Nanobody design against a Desulfosporinus iron-molybdenum cofactor biosynthesis domain

This site asks a binder to cover exposed aromatic and aliphatic side chains while accommodating the glutamates, arginines and histidine set among them. It lies on a dinitrogenase iron-molybdenum cofactor biosynthesis domain-containing protein from Desulfosporinus, and the binder is a 114-residue nanobody. All structures and binding outcomes here come from prediction, and none is measured.

Target sequence: MVIAIASIGGEISPHFGHSDGCMIYSLANQELTVNEFVNNPLARIKQGLFRQNHGKDNCSCRFFAEFLLHEIQFDVLVTGHIGDAASQLLSRRGVEVIANTKGNISDYLREYISKKGLTCPAFALS

Starting nanobody: QVQLQESGGGLVQAGGSLRLSCAASGSILSDYSVGWYRQAPGKQREFVAISNDEGGLEAGSVKGRFTISRDNAKNTVYLQMNSLEPEDTAVYYCNVARERTIYWGQGTQVTVSA

Backbone model:
Amino acid sequence: MVIAIASIGGEISPHFGHSDGCMIYSLANQELTVNEFVNNPLARIKQGLFRQNHGKDNCSCRFFAEFLLHEIQFDVLVTGHIGDAASQLLSRRGVEVIANTKGNISDYLREYISKKGLTCPAFALS
Amino acid sequence: QVQLQESGGGLVQAGGSLRLSCAASGSILSDYSVGWYRQAPGKQREFVAISNDEGGLEAGSVKGRFTISRDNAKNTVYLQMNSLEPEDTAVYYCNVARERTIYWGQGTQVTVSA
């Protein structure tokens, strides 16, 4: 199982489309390991192009979701807010979307591992 | 099974133009986005552009010079490349993410001479 976590500064990104990118984790044999980081090509888009998202325009979320599907195969997305169009797209492609999540990524993963009864070597989280 | 075929590459002088095509099997463009990537020798693969039913987005490094477009009736995506520079020399690939699999074409060579 492959888990993507939308990230900004070591935190779960409050908004999927404005994240720096996604941390990618693999869960196999009840062990969670870090794989890579996938940069968001829309991060720091010049203000005149995407800065003024009026809350109903999910363009940056949709394009980042499309981009991520072209970069890697993943099963779960963990993020803060995500627009309906991007969420529906990912769900149709078989991705479970865990939205409206916040906090430190390492703390979230420790709680996720604990609730699922999984094991994680301390070095896999660093 | 998805099959992708790029075409339109070749040798061009700096400042010139090329139009790349990505022909896809079946009627997949109505439901799926298509990406363009490039890889120069000794470098990592680089995102160039992506097209979906809402429009296109070009990478910052090529914005204003490259334009992605699509023709759903022909099941084809285009990359119009203007004001080409020697740094644009690479193999250009298209891809489609369908279900949980990423399908790549074989690539087309673009060479831009000074």

Numbering runs sequentially along each chain, without an antibody scheme. Edits are always in the binder, and each mutant is built on and compared with the baseline, the best design so far. At the start, CDR2 lies against target R62, F63 and E66, while CDR1 and CDR3 meet around target H70.

The first mutant is G56→Y/I102→K. G56 in CDR2 grazes target F63, and I102 in CDR3 packs against target H70 and I72. The pair is predicted to be deleterious, and no reliable pose emerges. Lysine may suit this hydrophobic contact poorly, or tyrosine may crowd CDR2.

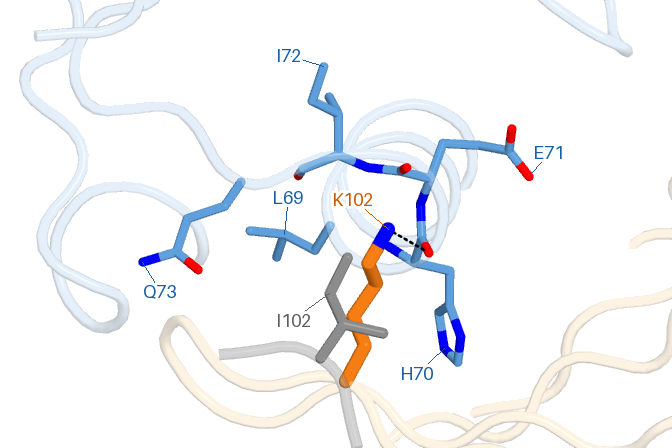
I102→K beside target H70, I72 and Q73, with the old side chain gray, the new one orange and target residues blue. Only one of the repeated predictions is pictured each time, with dashes for its possible hydrogen bonds; the description keeps to bonds found in a majority of the models.

N52→F/D53→Q/G56→T edits CDR2, where N52 rests on target F63 and E66, D53 forms a salt bridge with target R62, and G56 is almost free. The mutant is far superior by the score and becomes the baseline. F52 keeps the same partners, Q53 has no stable contact, and T56 makes a backbone hydrogen bond with the backbone of target N53. Binder I50 leaves target F63 and E66, and binder S33 loses one hydrogen bond to target H70. A ring probably covers target F63 better than an amide does, though the three edits share the credit.

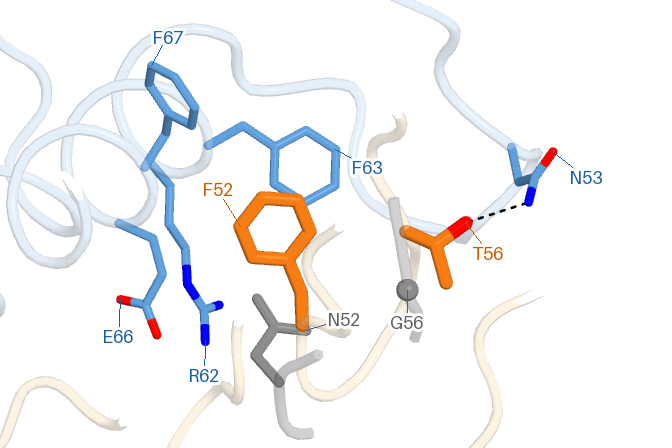
N52→F and G56→T with target N53, R62, F63, E66 and F67.

In S33→L/T56→N/E99→Y, S33 of CDR1 starts out hydrogen bonded to target E66 and, through its backbone, to H70. T56 pairs with target N53, and E99 of CDR3 brushes target R92 and R93. The result is computed to be strongly unfavorable, with no dependable pose. Leucine adds bulk and removes a hydroxyl, which may disrupt the close fit at 33.

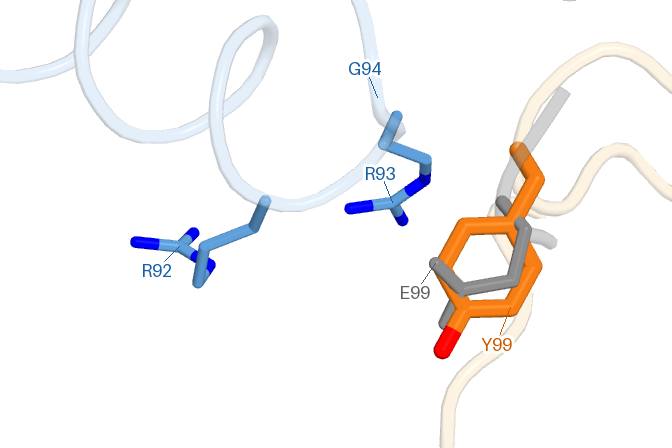
E99→Y near target R92, R93 and G94.

L57→N/V96→F/I102→P changes two packing residues, L57 on target P41, F50, Q52 and F67 and I102 on target H70 and I72, along with V96, which skims target H70. It is far inferior by the score and cannot be placed with confidence. Asparagine is a poor match for the largely nonpolar patch under 57, and proline could distort CDR3.

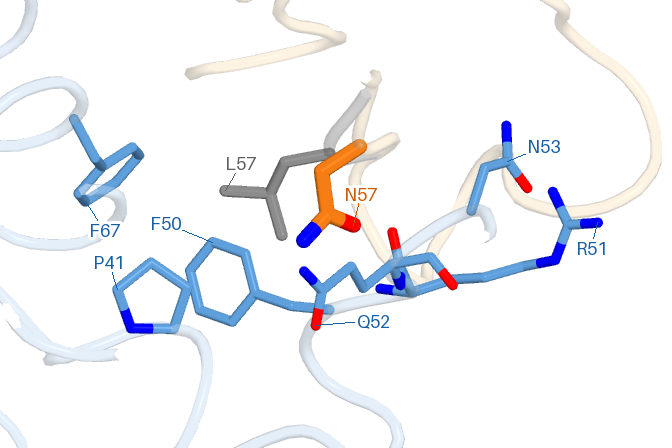
L57→N with target P41, F50, Q52 and F67.

S33→K/N95→D alters two partners of target H70. S33 also bonds to target E66, while N95 in CDR3 bonds to both the backbone and side chain of the histidine. The edits are predicted to be highly deleterious, leaving the pose uncertain. Aspartate lacks the amide hydrogen-bond donor of asparagine, and lysine may be too long despite the nearby glutamate.

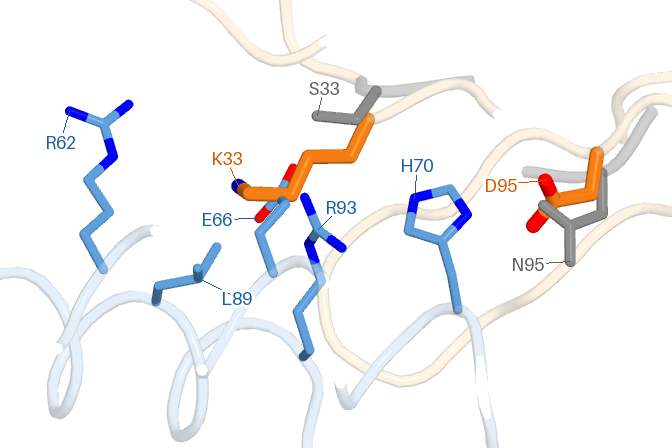
S33→K and N95→D with target R62, E66, H70 and R93.

Next comes D31→N/F52→Y/R100→G. D31 lightly meets target R93, and F52 packs on target F63 and E66. R100 forms a salt bridge with target D75 and hydrogen bonds involving target Q73, R93 and G94. The mutant is computed to be very unfavorable and has no settled pose. Glycine gives up the salt bridge and probably loosens CDR3.

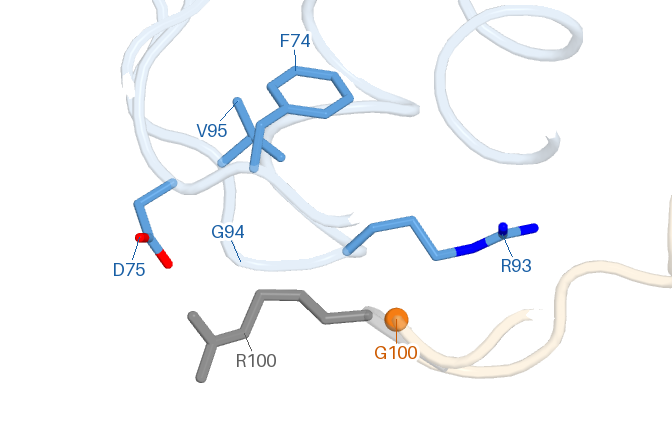
R100→G with target D75, R93, G94 and V95.

E54→F/A59→L/I102→E replaces I102, on target H70 and I72, and two marginal CDR2 residues: E54 near target G55, K56 and R62, and A59 near target L49 and F50. It is far inferior by the score, without a credible pose. Removing an acid near basic residues and adding one at a packing contact could both be costly.

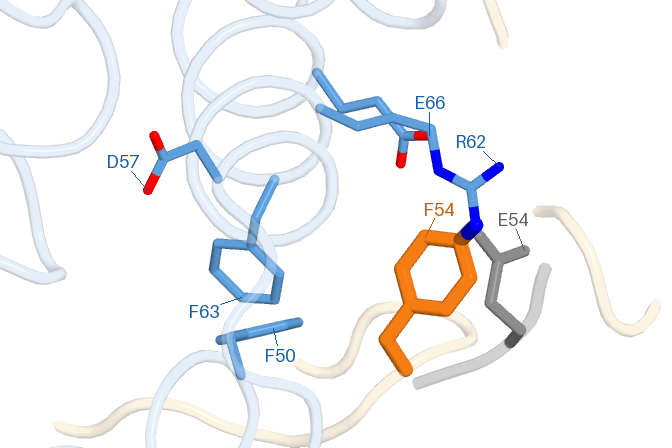
E54→F with target F50, R62, F63 and E66.

L57→N/N95→G takes away the leucine on target P41, F50, Q52 and F67 and the asparagine bonded to target H70. This is predicted to be severely deleterious. The nanobody adopts a different pose, with N57 against target C59 and G95 making no lasting contact. The shift suggests that at least one of the original side chains helps fix the orientation.

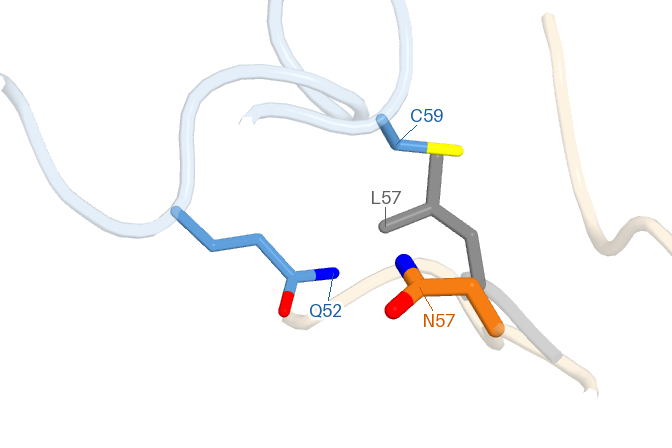
L57→N with target Q52 and C59.

In G35→E/T56→M/E99→D, the old residues are G35, just reaching target H70, T56, paired with target N53, and E99, at the fringe of target R92 and R93. The outcome is computed to be strongly unfavorable, and the placement is unreliable. There may be no room for a side chain at 35.

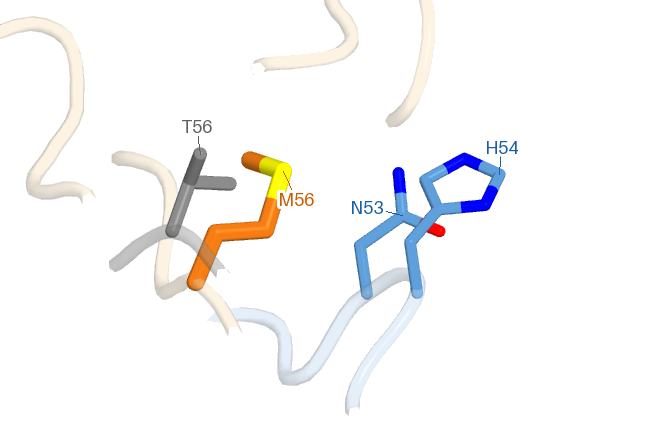
T56→M beside target N53 and H54.

D31→W/A59→M/I102→Y enlarges three residues. D31 grazes target R93, A59 grazes target L49 and F50, and I102 sits on target H70 and I72. The mutant is far inferior by the score and finds no convincing pose. Crowding is possible, but the contacts do not identify a cause.

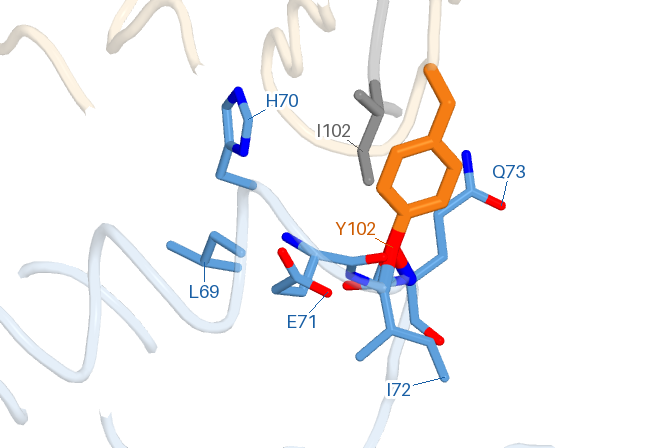
I102→Y with target H70, E71, I72 and Q73.

V34→Q/G35→Q/T56→K changes two CDR1 residues that only skirt target H70, plus the threonine paired with target N53. It is predicted to be highly deleterious, with no trustworthy pose. Position 34 usually points into a nanobody's core, so glutamine there could disturb the fold itself.

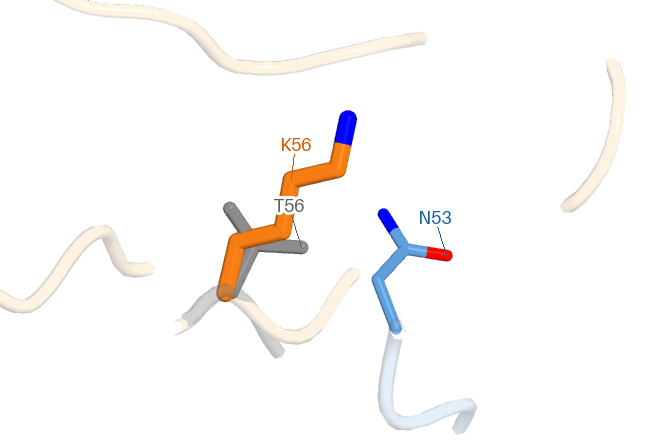
T56→K beside target N53.

G35→L/E58→V/V96→P involves G35 and V96, both in faint contact with target H70, and E58 of CDR2. E58 pairs backbone to backbone with target R51, forms a salt bridge with it and hydrogen bonds to target N53. The mutant is computed to be very unfavorable. Its pose changes, bringing L35 onto target P41 and leaving V58 and P96 without stable partners. Valine cannot make the salt bridge, and proline may disrupt the strand leading into CDR3.

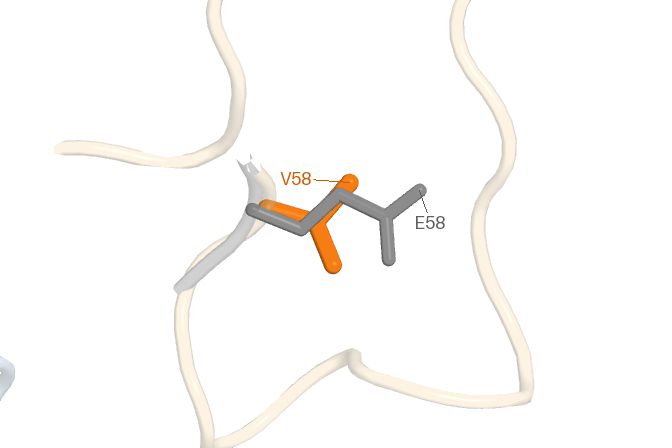
E58→V, with no target residue close enough to be drawn.

T56→S/N95→Q/V96→H acts on the threonine paired with target N53, the asparagine bonded to target H70 and the valine that skims that histidine. It is far inferior by the score, and the pose is unresolved. Glutamine keeps the amide but extends it, so reach may matter at 95, although the other edits could also be responsible.

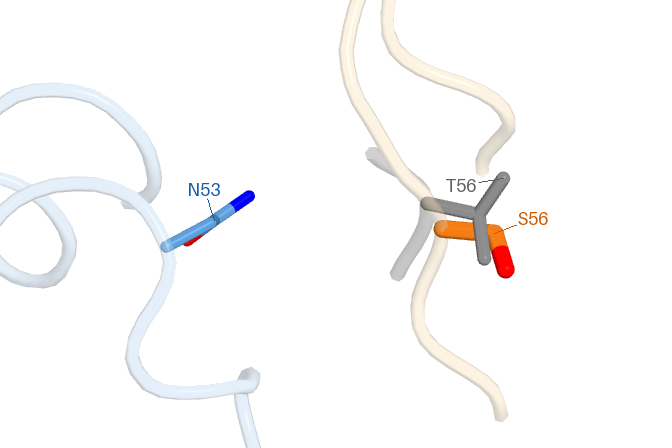
T56→S beside target N53.

S33→N/E58→H/N95→R replaces three polar contacts: S33 with target E66 and H70, E58 with target R51 and N53, and N95 with target H70. The combination is predicted to be strongly deleterious and yields no reliable pose. The new residues can all hydrogen bond, but probably not in the required geometry.

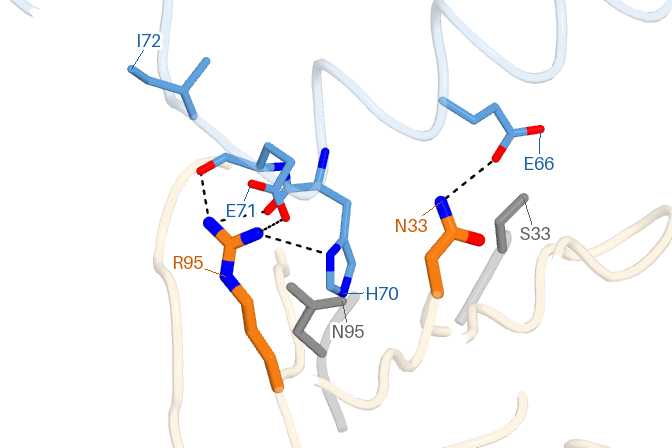
N95→R and S33→N with target E66, H70, E71 and I72.

In L57→V/A59→H/N95→D, L57 initially covers target P41, F50, Q52 and F67, A59 borders target L49 and F50, and N95 bonds to target H70. The mutant is computed to be highly unfavorable, with an uncertain placement. Valine may be too short for the patch, but aspartate again removes the donor at 95.

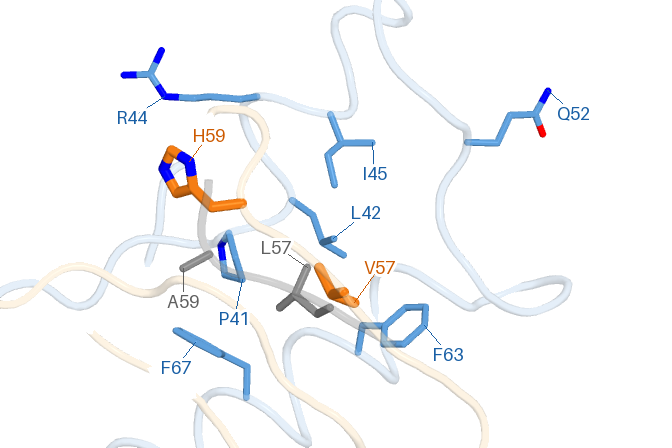
L57→V and A59→H with target P41, Q52, F63 and F67.

S33→R/T56→L lengthens the serine held by target E66 and H70 and the threonine paired with target N53. It is far inferior by the score and has no dependable pose. Every replacement tried at 33 is larger than serine, which is consistent with a tight space.

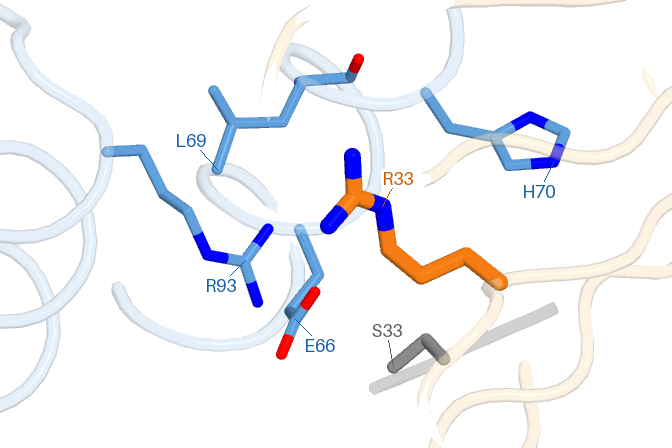
S33→R with target E66, L69, H70 and R93.

D31→T/F52→Y/I102→Q edits the aspartate grazing target R93, the ring on target F63 and E66, and the isoleucine on target H70 and I72. It is predicted to be severely deleterious, with no well-defined pose. Added polarity at either packing position may be the cause.

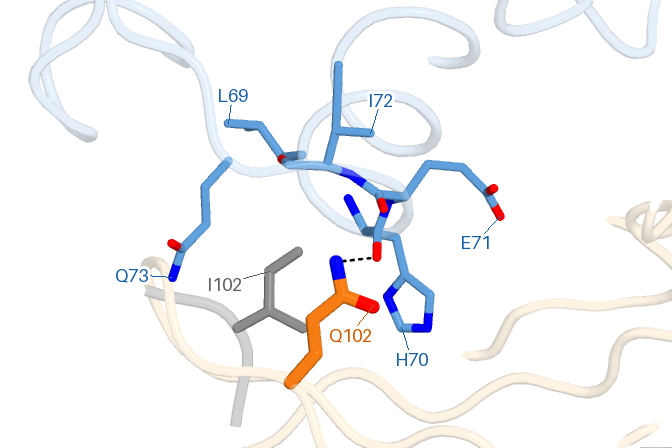
I102→Q with target H70, I72 and Q73.

E54→D/A97→P shortens the acid that hovers near target G55, K56 and R62, and replaces the CDR3 alanine that packs on target L69 and H70 and bonds through its backbone to target R93. The pair is computed to be favorable and becomes the baseline. D54 forms a salt bridge with target R62, while P97 keeps the alanine's contacts. Binder S33 regains its hydrogen bond to target H70, and binder I50 reaches target F67. Binder Y32, Y37 and L57 lose contacts with target R93, the H70 backbone and F50, respectively. The shorter acid may be better positioned, and proline may stiffen the loop.

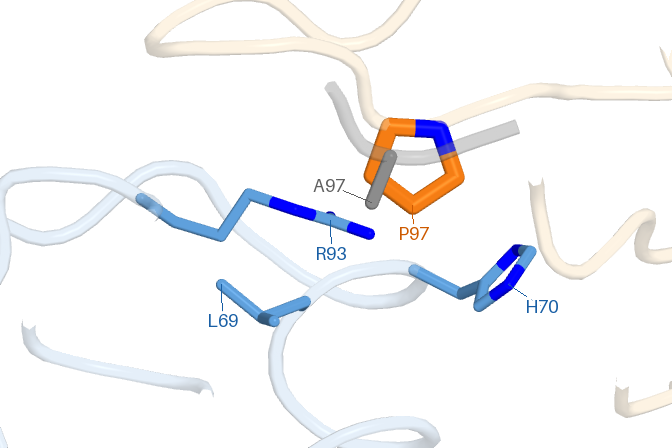
A97→P with target L69, H70 and R93.

I50→G/R98→E/E99→G removes the CDR2 isoleucine packed on target F67 and H70. R98 has no stable partner, and E99 just reaches target R93. The mutant is superior by the score and becomes the baseline. G50 makes no lasting contact, E98 and G99 brush target R93, and P97 loses its backbone bond to that arginine. However, binder F52 now packs on target F67, binder F47 gains target F50, and binder Y37 recovers its bond to the target H70 backbone. Removing the isoleucine may let the neighboring rings settle closer, though its effect is not isolated.

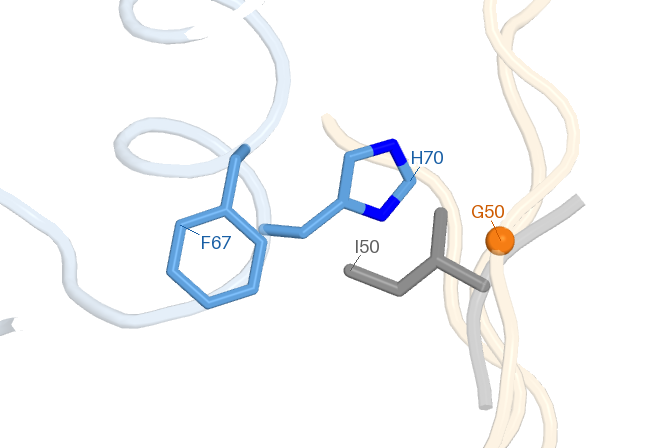
I50→G with target F67 and H70.

This design is the best overall, far superior to the start by the score and with a confidently predicted interface. It carries I50→G/N52→F/D53→Q/E54→D/G56→T/A97→P/R98→E/E99→G.

Final nanobody: QVQLQESGGGLVQAGGSLRLSCAASGSILSDYSVGWYRQAPGKQREFVAGSFQDGTLEAGSVKGRFTISRDNAKNTVYLQMNSLEPEDTAVYYCNVPEGRTIYWGQGTQVTVSA

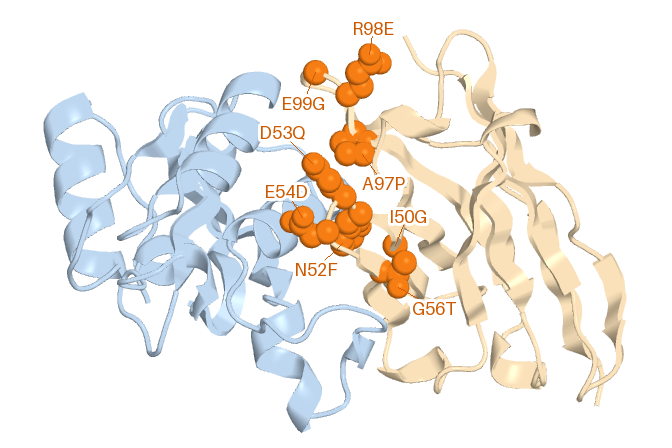
The final complex, with the target pale blue, the binder pale orange and side chains that differ from the start as orange spheres.

The predictions favor a binder that surrounds target H70 with precisely placed polar groups: a small hydroxyl at 33, the framework tyrosine at 37 and a short amide at 95. Binder P97 packs on target L69 and H70, and binder I102 on target I72 and Q73. Next to this, the target patch of P41, F50, F63 and F67 favors nonpolar cover from binder F47, F52 and L57, with glycine at 50 apparently leaving them room.

At the edges, the favored design pairs binder D54 with target R62, although target E66 lies close with the same charge. Binder E58 and G60 pair with the backbones of target R51 and L49, and binder R100 bonds to target Q73 and G94.

The predictions argue against larger residues at binder positions 33, 35 and 59, tyrosine at 52, and replacing T56, L57, E58, N95, V96, R100 or I102. Every mutant combines edits, so these cautions rest on patterns and chemical inference, and none is established for a single position.